# A helical minibinder against a bacterial UPF0033 domain

The starting design is a 71-residue minibinder that lays its first and third helices against a bacterial UPF0033 domain-containing protein. All structures and outcomes here are computed, with each effect judged from how a predicted interface is rated and none from experiment.

Target: MNTVLDKDVLEESERKFRAQEVDKELNLKGKVCPYTFIESMLALEDMEIGDVLRVIVDYPPAVCDVPKSLKNEGYEILDVRPVNETDWAILVKNTEFK

Starting design: DDDKRATYRELFVRLARKILKNPDPDDILRYIEEFMDELADDDDDDDDDVDWYLDQVAQIRDYVREVLKKK

Backbone model:
């Protein structure tokens, strides 16, 4: 499934992406499910409660599956947005209730 | 039941660390077998939390098996 974003929408999303304040960024470009979920979960396990993780994916199914799986584990999804034409950023708060 | 979920989560985390540390398909399949043996020893009571973690592991197993078939 190909999603073509308007140039203005993508520029605004990229600006918001750059303004995000995060405690850790995890680059998962080139990874597929379920590895995208596993690596995200392990990163959160090594972070402090309340810390914010930003996960970068370029595998389209992960854009939906990673937030869904992390929600099922009790983590809070703060934002999901495109970074560019192929990459997405998922912003996750490390909550204490899992 | 929350204690059981925490235990299964801990076992899953250990498995995931092994898988990411050693990406060899034959080793990954062995780690998965060991994981499933540990869950069987815990007297499975049709716990939904166990099913969730087993489903995640089964997805990994199926992916790895497909990789091996392409050889």
């Amino acid at each position: 499934m190909n999603t073509v974003l308007d140039k203005d929408v993508l520029e605004e999303s990229e600006r918001k992406f750059r303004a995000q304040e995060v405690d850790k960024e995890l680059n998962l470009k080139g990874k597929v499910c379920p590895y995208t979920f596993i690596e995200s979960m392990l990163a959160l396990e090594d972070m402090e409660i309340g810390d914010v993780l930003r996960v970068i994916v370029d595998y389209p199914p992960a854009v939906c599956d990673v937030p869904k799986s992390l929600k099922n584990e009790g983590y809070e999804i703060l934002d999901v947005r495109p970074v560019n034409e192929t990459d997405w950023a998922i912003l996750v708060k490390n909550t204490e209730f899992k | 039941d929350d204690d059981k979920r925490a235990t299964y989560r801990e076992l899953f985390v250990r498995l995931a660390r092994k898988i990411l540390k050693n990406p060899d398909p034959d080793d990954i399949l062995r780690y998965i077998e060991e994981f499933m043996d540990e869950l069987a020893d815990d007297d499975d009571d049709d716990d939904d939390d166990v099913d969730w973690y087993l489903d995640q592991v089964a997805q990994i197993r199926d992916y790895v098996r497909e990789v091996l078939k392409k050889k």

On binder helix 1, R5 and R9 form salt bridges with target E73, and R9 also engages target E45 and Y75. Binder F12, V13, A16, I19 and L20 cover a largely hydrophobic face formed by target Y35, F37, I38, M41 and L42. On helix 3, binder W52 and Y53 hydrogen-bond to target E73, while I60 and Y63 lie over the stretch from target V32 to I38. Each variant is built from the working design, the best so far, and compared with it.

## Helix 1 and the patch around target Y35

With R9Y, R17Q and L20S, predicted binding is much weaker, and no reliable complex emerges. The edits remove the arginines that pair with target E45, E73 and D46, along with a leucine covering target Y35, I38, E39 and L42. Lost charge pairing and lost hydrophobic cover are both plausible causes.

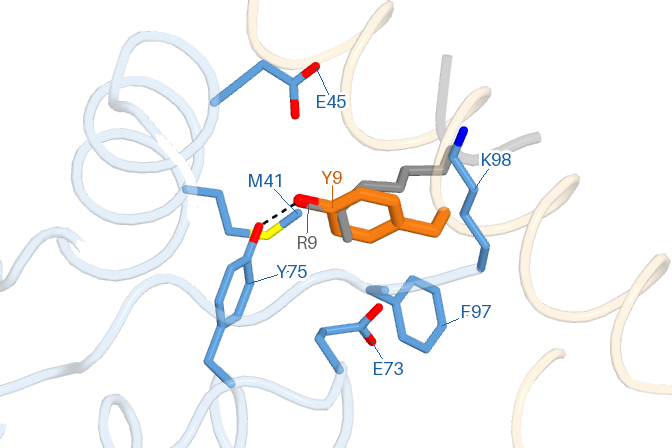
R9Y near target M41, E45, E73 and Y75, with the old side chain gray, the new one orange and target residues blue. Only one of the repeated predictions is pictured each time, with dashes for its possible hydrogen bonds; the discussion ignores those that don't recur across predictions.

The variant with I19V, L20V and Y63L outperforms the starting design in silico. Binder V19 and L63 still meet target Y35, although position 63 loses target V32 and V20 keeps only target L42. Elsewhere, binder F12 gains target I38 and W52 gains target F37, so the smaller side chains may let the helices settle differently. All three edits enter the working design.

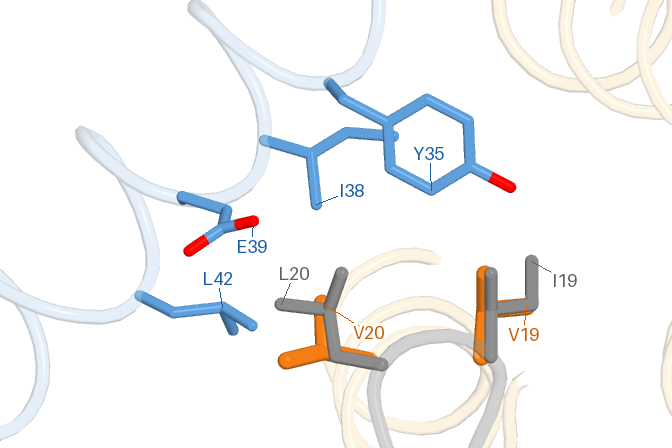
L20V and I19V beside target Y35, I38, E39 and L42.

## Helix 3 near target E73

Y53R, Q56M and V64A together are predicted to weaken binding greatly. Binder M56 adds target P34 to its contact with F37, but R53 only grazes target E73, where the tyrosine made a hydrogen bond. Binder R5 also loses its bonds to target N72 and E73, suggesting that this end of the interface loosens. A64 gives up only a marginal contact with target Y35.

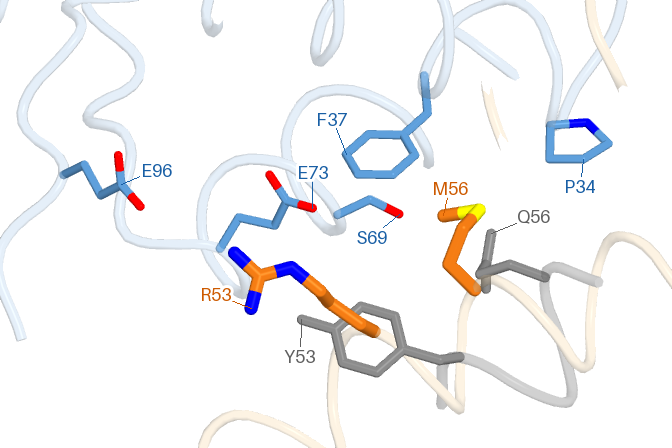
Q56M and Y53R near target P34, F37, S69 and E73.

A variant carrying R5V, W52Y and Y53Q is predicted to bind far worse and has no dependable placement. All three original residues interact with target E73. Valine cannot replace the salt bridge of binder R5, but the effects of the two ring replacements cannot be separated from that loss.

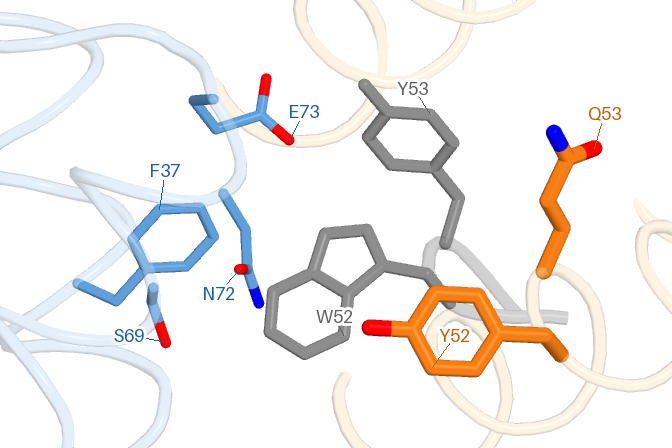
W52Y and Y53Q, overlaid on the working design's pose, with target F37, S69, N72 and E73.

## The central face and its acidic edge

For D2Y, V13L and I60L, predicted binding is improved. Binder L13 keeps target M41 and extends to E45, while L60 trades target I38 for P34 and Y35. Leucine's reach and branching may fit these sites better; position 2 stays off the interface. Binder R17 loses its salt bridge to target D46, which therefore looks dispensable. The working design takes on all three edits.

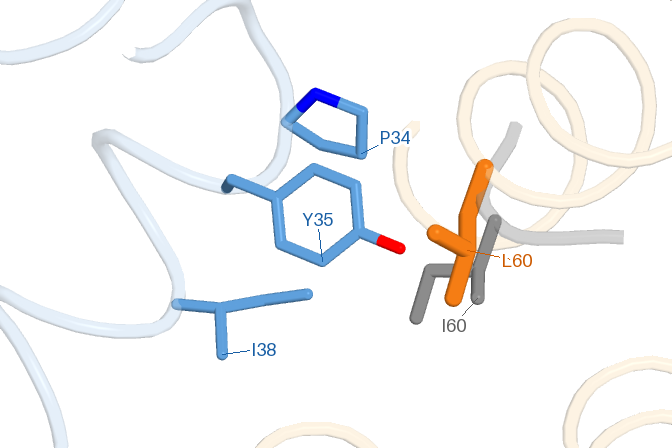
I60L among target P34, Y35 and I38.

The combination of R9V, L13F, L60M and V64T underperforms badly in silico, leaving the binding mode uncertain. Valine can reproduce none of binder R9's polar bonds to target E45, E73 and Y75. The leucines at 13 and 60 also change shape, so poorer packing may contribute.

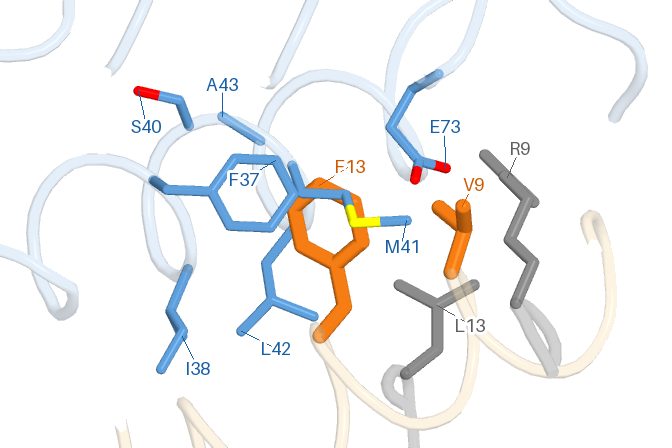
R9V and L13F, overlaid on the working design's pose, near target M41, L42 and E73.

With D3A, Y53R and Q56M, predicted binding is reduced. This time binder R53 forms a salt bridge with target E73, M56 again spans target P34 and F37, and position 3 remains out of contact. Binder V20 and W52 gain contacts, but F12 loses target I38 and L63 loses target V32. The new charge pair may not make up for that lost packing.

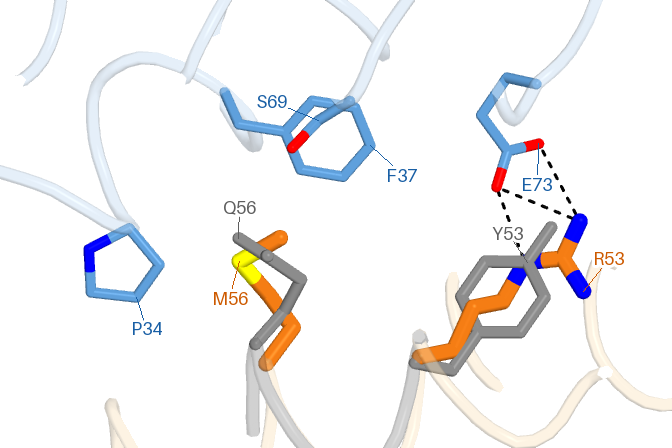
Q56M and Y53R with target P34, F37, S69 and E73.

L13D, R17Q and V64A make predicted binding much weaker, with no convincing docked structure. Binder L13 rests against target M41 and E45, so an aspartate there would bring negative charge next to a hydrophobic side chain and another acid. That is a likely cost, although the contact of binder R17 with target L42 may also suffer.

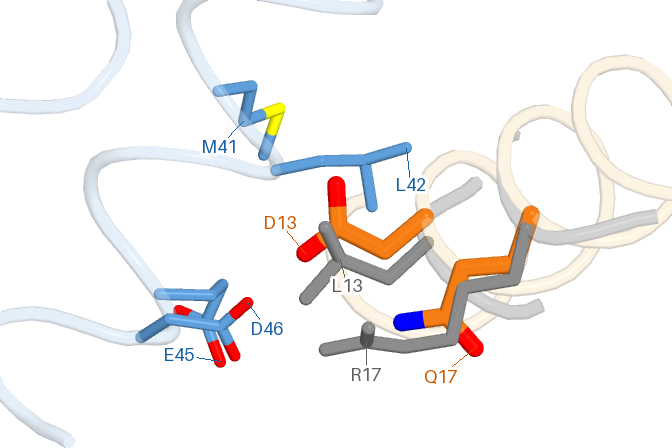
L13D and R17Q, overlaid on the working design's pose, beside target M41, L42, E45 and D46.

Combining R9Y, L13K and W52Y is predicted to weaken binding sharply, and the complex is poorly defined. Binder K13 could in principle pair with target E45, but it replaces a leucine covering target M41 just as the salt bridges of R9 disappear. The effect of changing binder W52, which lies against target S69, cannot be singled out.

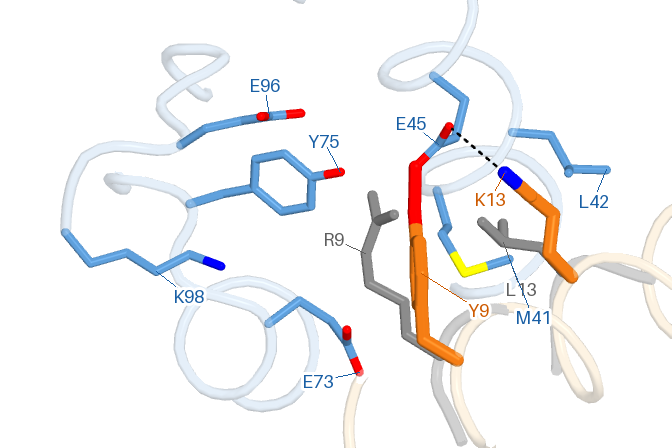
R9Y and L13K near target M41, L42, E45, E73 and Y75.

The variant with R9K, F12Y, Y53Q and L60I is predicted to bind far worse, without a trustworthy pose. Lysine keeps the charge but lacks arginine's broad hydrogen-bonding group, which may be needed to span target E45, E73 and Y75. Binder Y12 also brings a hydroxyl toward nonpolar target F37, I38 and M41, while the other edits alter residues touching target E73, P34 and Y35.

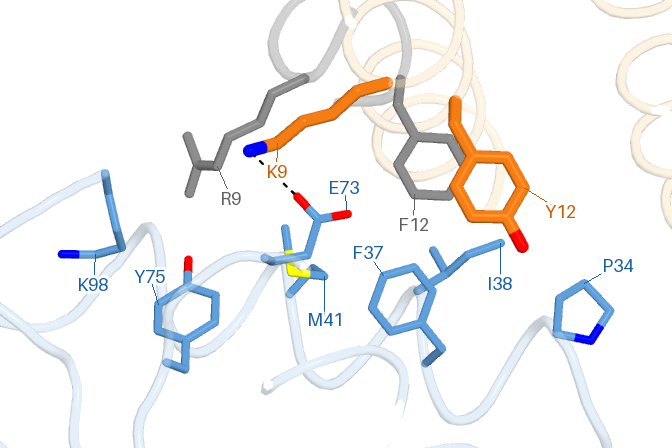
R9K and F12Y with target F37, I38, M41, E73 and Y75.

Predicted binding drops steeply with R5S, A16Y and Q56R, and the binder finds no clear position. Binder A16 sits against target L42, where a tyrosine may be too bulky. Serine at 5 probably cannot reach the backbone of target N72, and arginine at 56 puts a charge beside target F37.

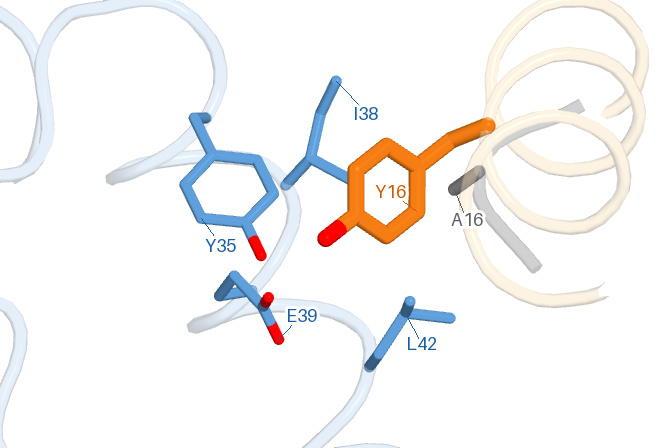
A16Y beside target Y35, I38, E39 and L42.

## Helix 3 along target P34, F37 and S69

W52A, Y53K, L60A and L68I together underperform by a wide margin in silico, yielding no credible complex. The alanines strip away side chains that meet target S69, P34 and Y35, which probably leaves helix 3 with too little to pack. Binder Y53 had bonded to target E73, whereas L68 had no lasting target contact.

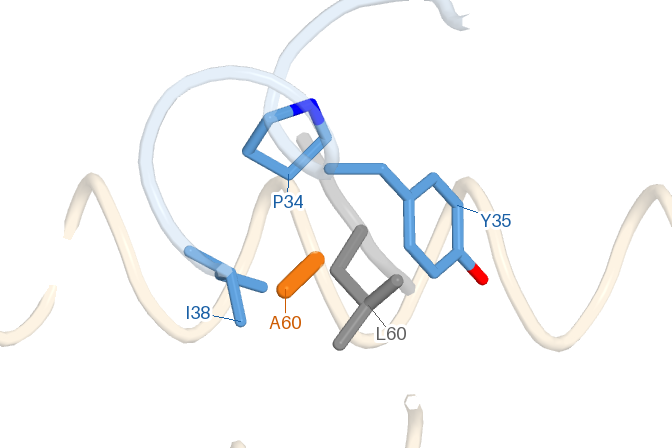
L60A near target P34, Y35 and I38.

With W52Y, Y53L, Q56N and K71Q, predicted binding is much stronger. Where binder W52 met only target S69, Y52 lies against target F37, N72 and E73 and hydrogen-bonds to E73. Binder L53 gives up that bond and turns to target F37. The shorter N56 keeps target F37, adds P34 and hydrogen-bonds to S69, while Q71 stays clear of the target. Earlier variants containing W52Y fared poorly, so its value may depend on the accompanying edits. All four join the working design.

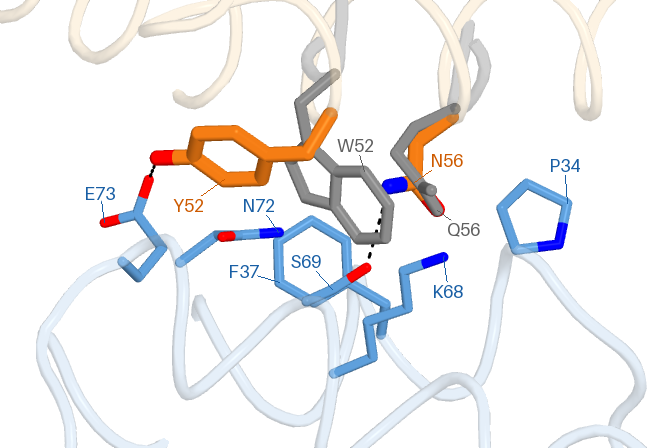
W52Y and Q56N among target P34, F37, S69, N72 and E73.

D1S, D48P and N56M are predicted to weaken binding severely, and the pose becomes unreliable. Of these binder positions, only 56 touches the target, and methionine cannot mimic the asparagine's hydrogen bond to target S69. That is a reasonable explanation, though proline could also distort the loop leading into helix 3.

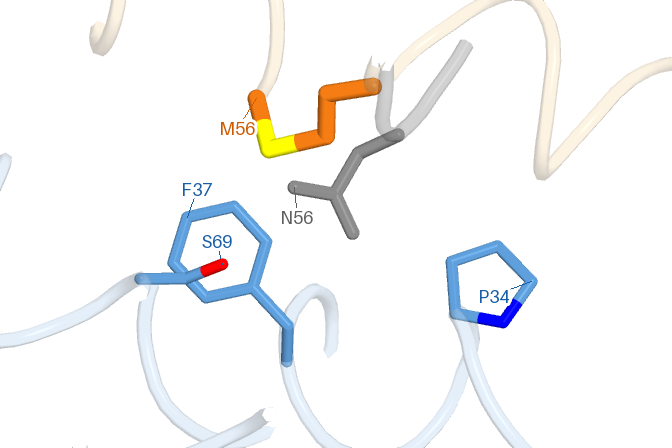
N56M, overlaid on the working design's pose, with target P34, F37 and S69.

A variant with R5W, R9T, I28T and Y52F is predicted to bind much worse, with no settled arrangement. Phenylalanine lacks the hydroxyl that binder Y52 offers target E73, and both arginines bonding to that target residue are gone as well. The acidic edge probably loses too many partners at once; binder I28 had only brushed target Y35.

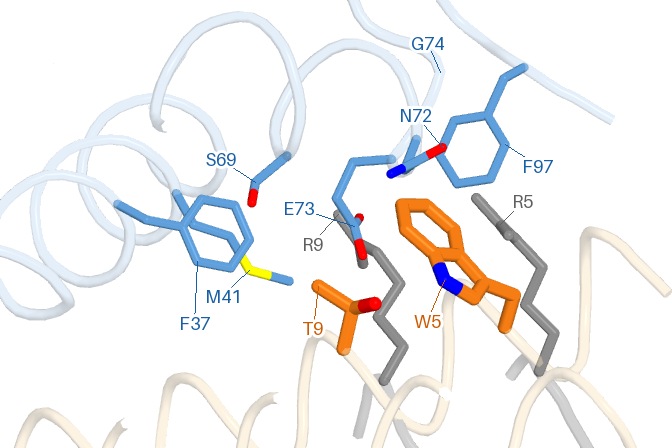
R9T and R5W, overlaid on the working design's pose, near target M41, N72, E73 and F97.

For D45L, N56Q, Q59M and L63R, predicted binding is greatly reduced and the complex is again uncertain. The longer glutamine may misplace the amide that bonds to target S69, and arginine puts charge where binder L63 covered target Y35. Binder Q59 had rested on target P34, while D45 lay away from the interface.

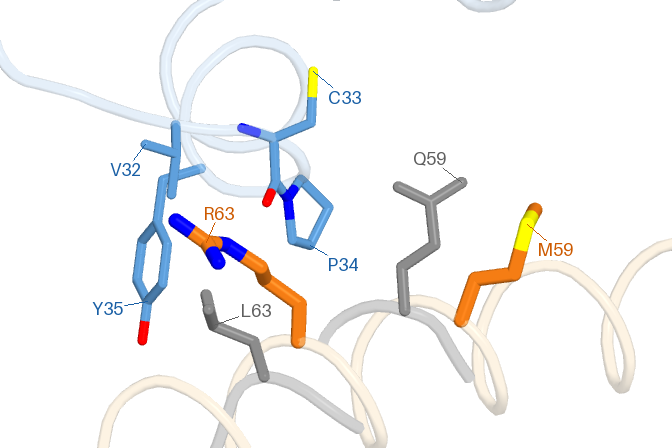
L63R and Q59M beside target V32, C33, P34 and Y35.

## The whole interface

The best design overall carries D2Y, V13L, I19V, L20V, W52Y, Y53L, Q56N, I60L, Y63L and K71Q. It is predicted to bind far better than the starting design, with a confidently modelled interface.

Final design: DYDKRATYRELFLRLARKVVKNPDPDDILRYIEEFMDELADDDDDDDDDVDYLLDNVAQLRDLVREVLKKQ

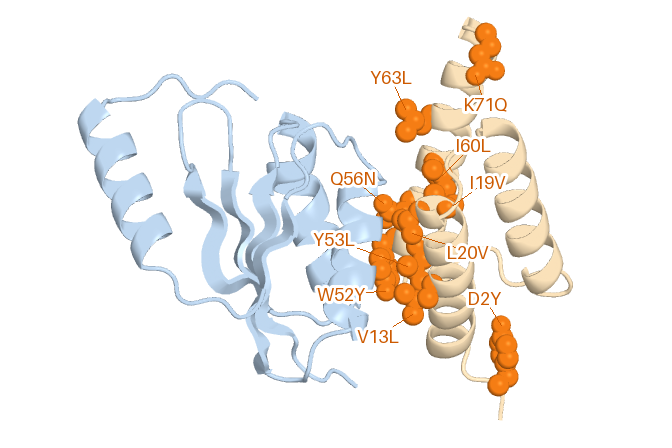
The whole final complex, with the target pale blue, the binder pale orange and side chains that differ from the start as orange spheres.

Because the edits come in groups, preferences at single positions remain inferences. At the acidic edge, the predictions favor binder R9 bridging target E45, E73 and Y75, with R5 bonding to the backbone of target N72 and E73. Beside them, they favor binder Y52 bonding to target E73, L53 against target F37, and the short amide of N56 reaching target S69.

Across the hydrophobic face, the predictions favor binder F12 over target F37, I38 and M41, L13 on target M41, and compact A16 and V20 against target L42. Binder V19, L60 and L63 supply aliphatic cover for target Y35, with Q59 and L60 on target P34. They argue against replacing the arginines at 5 and 9, placing charge at 13 or 63, adding bulk at 16, lengthening the side chain at 56, or trimming 52 and 60 to alanine.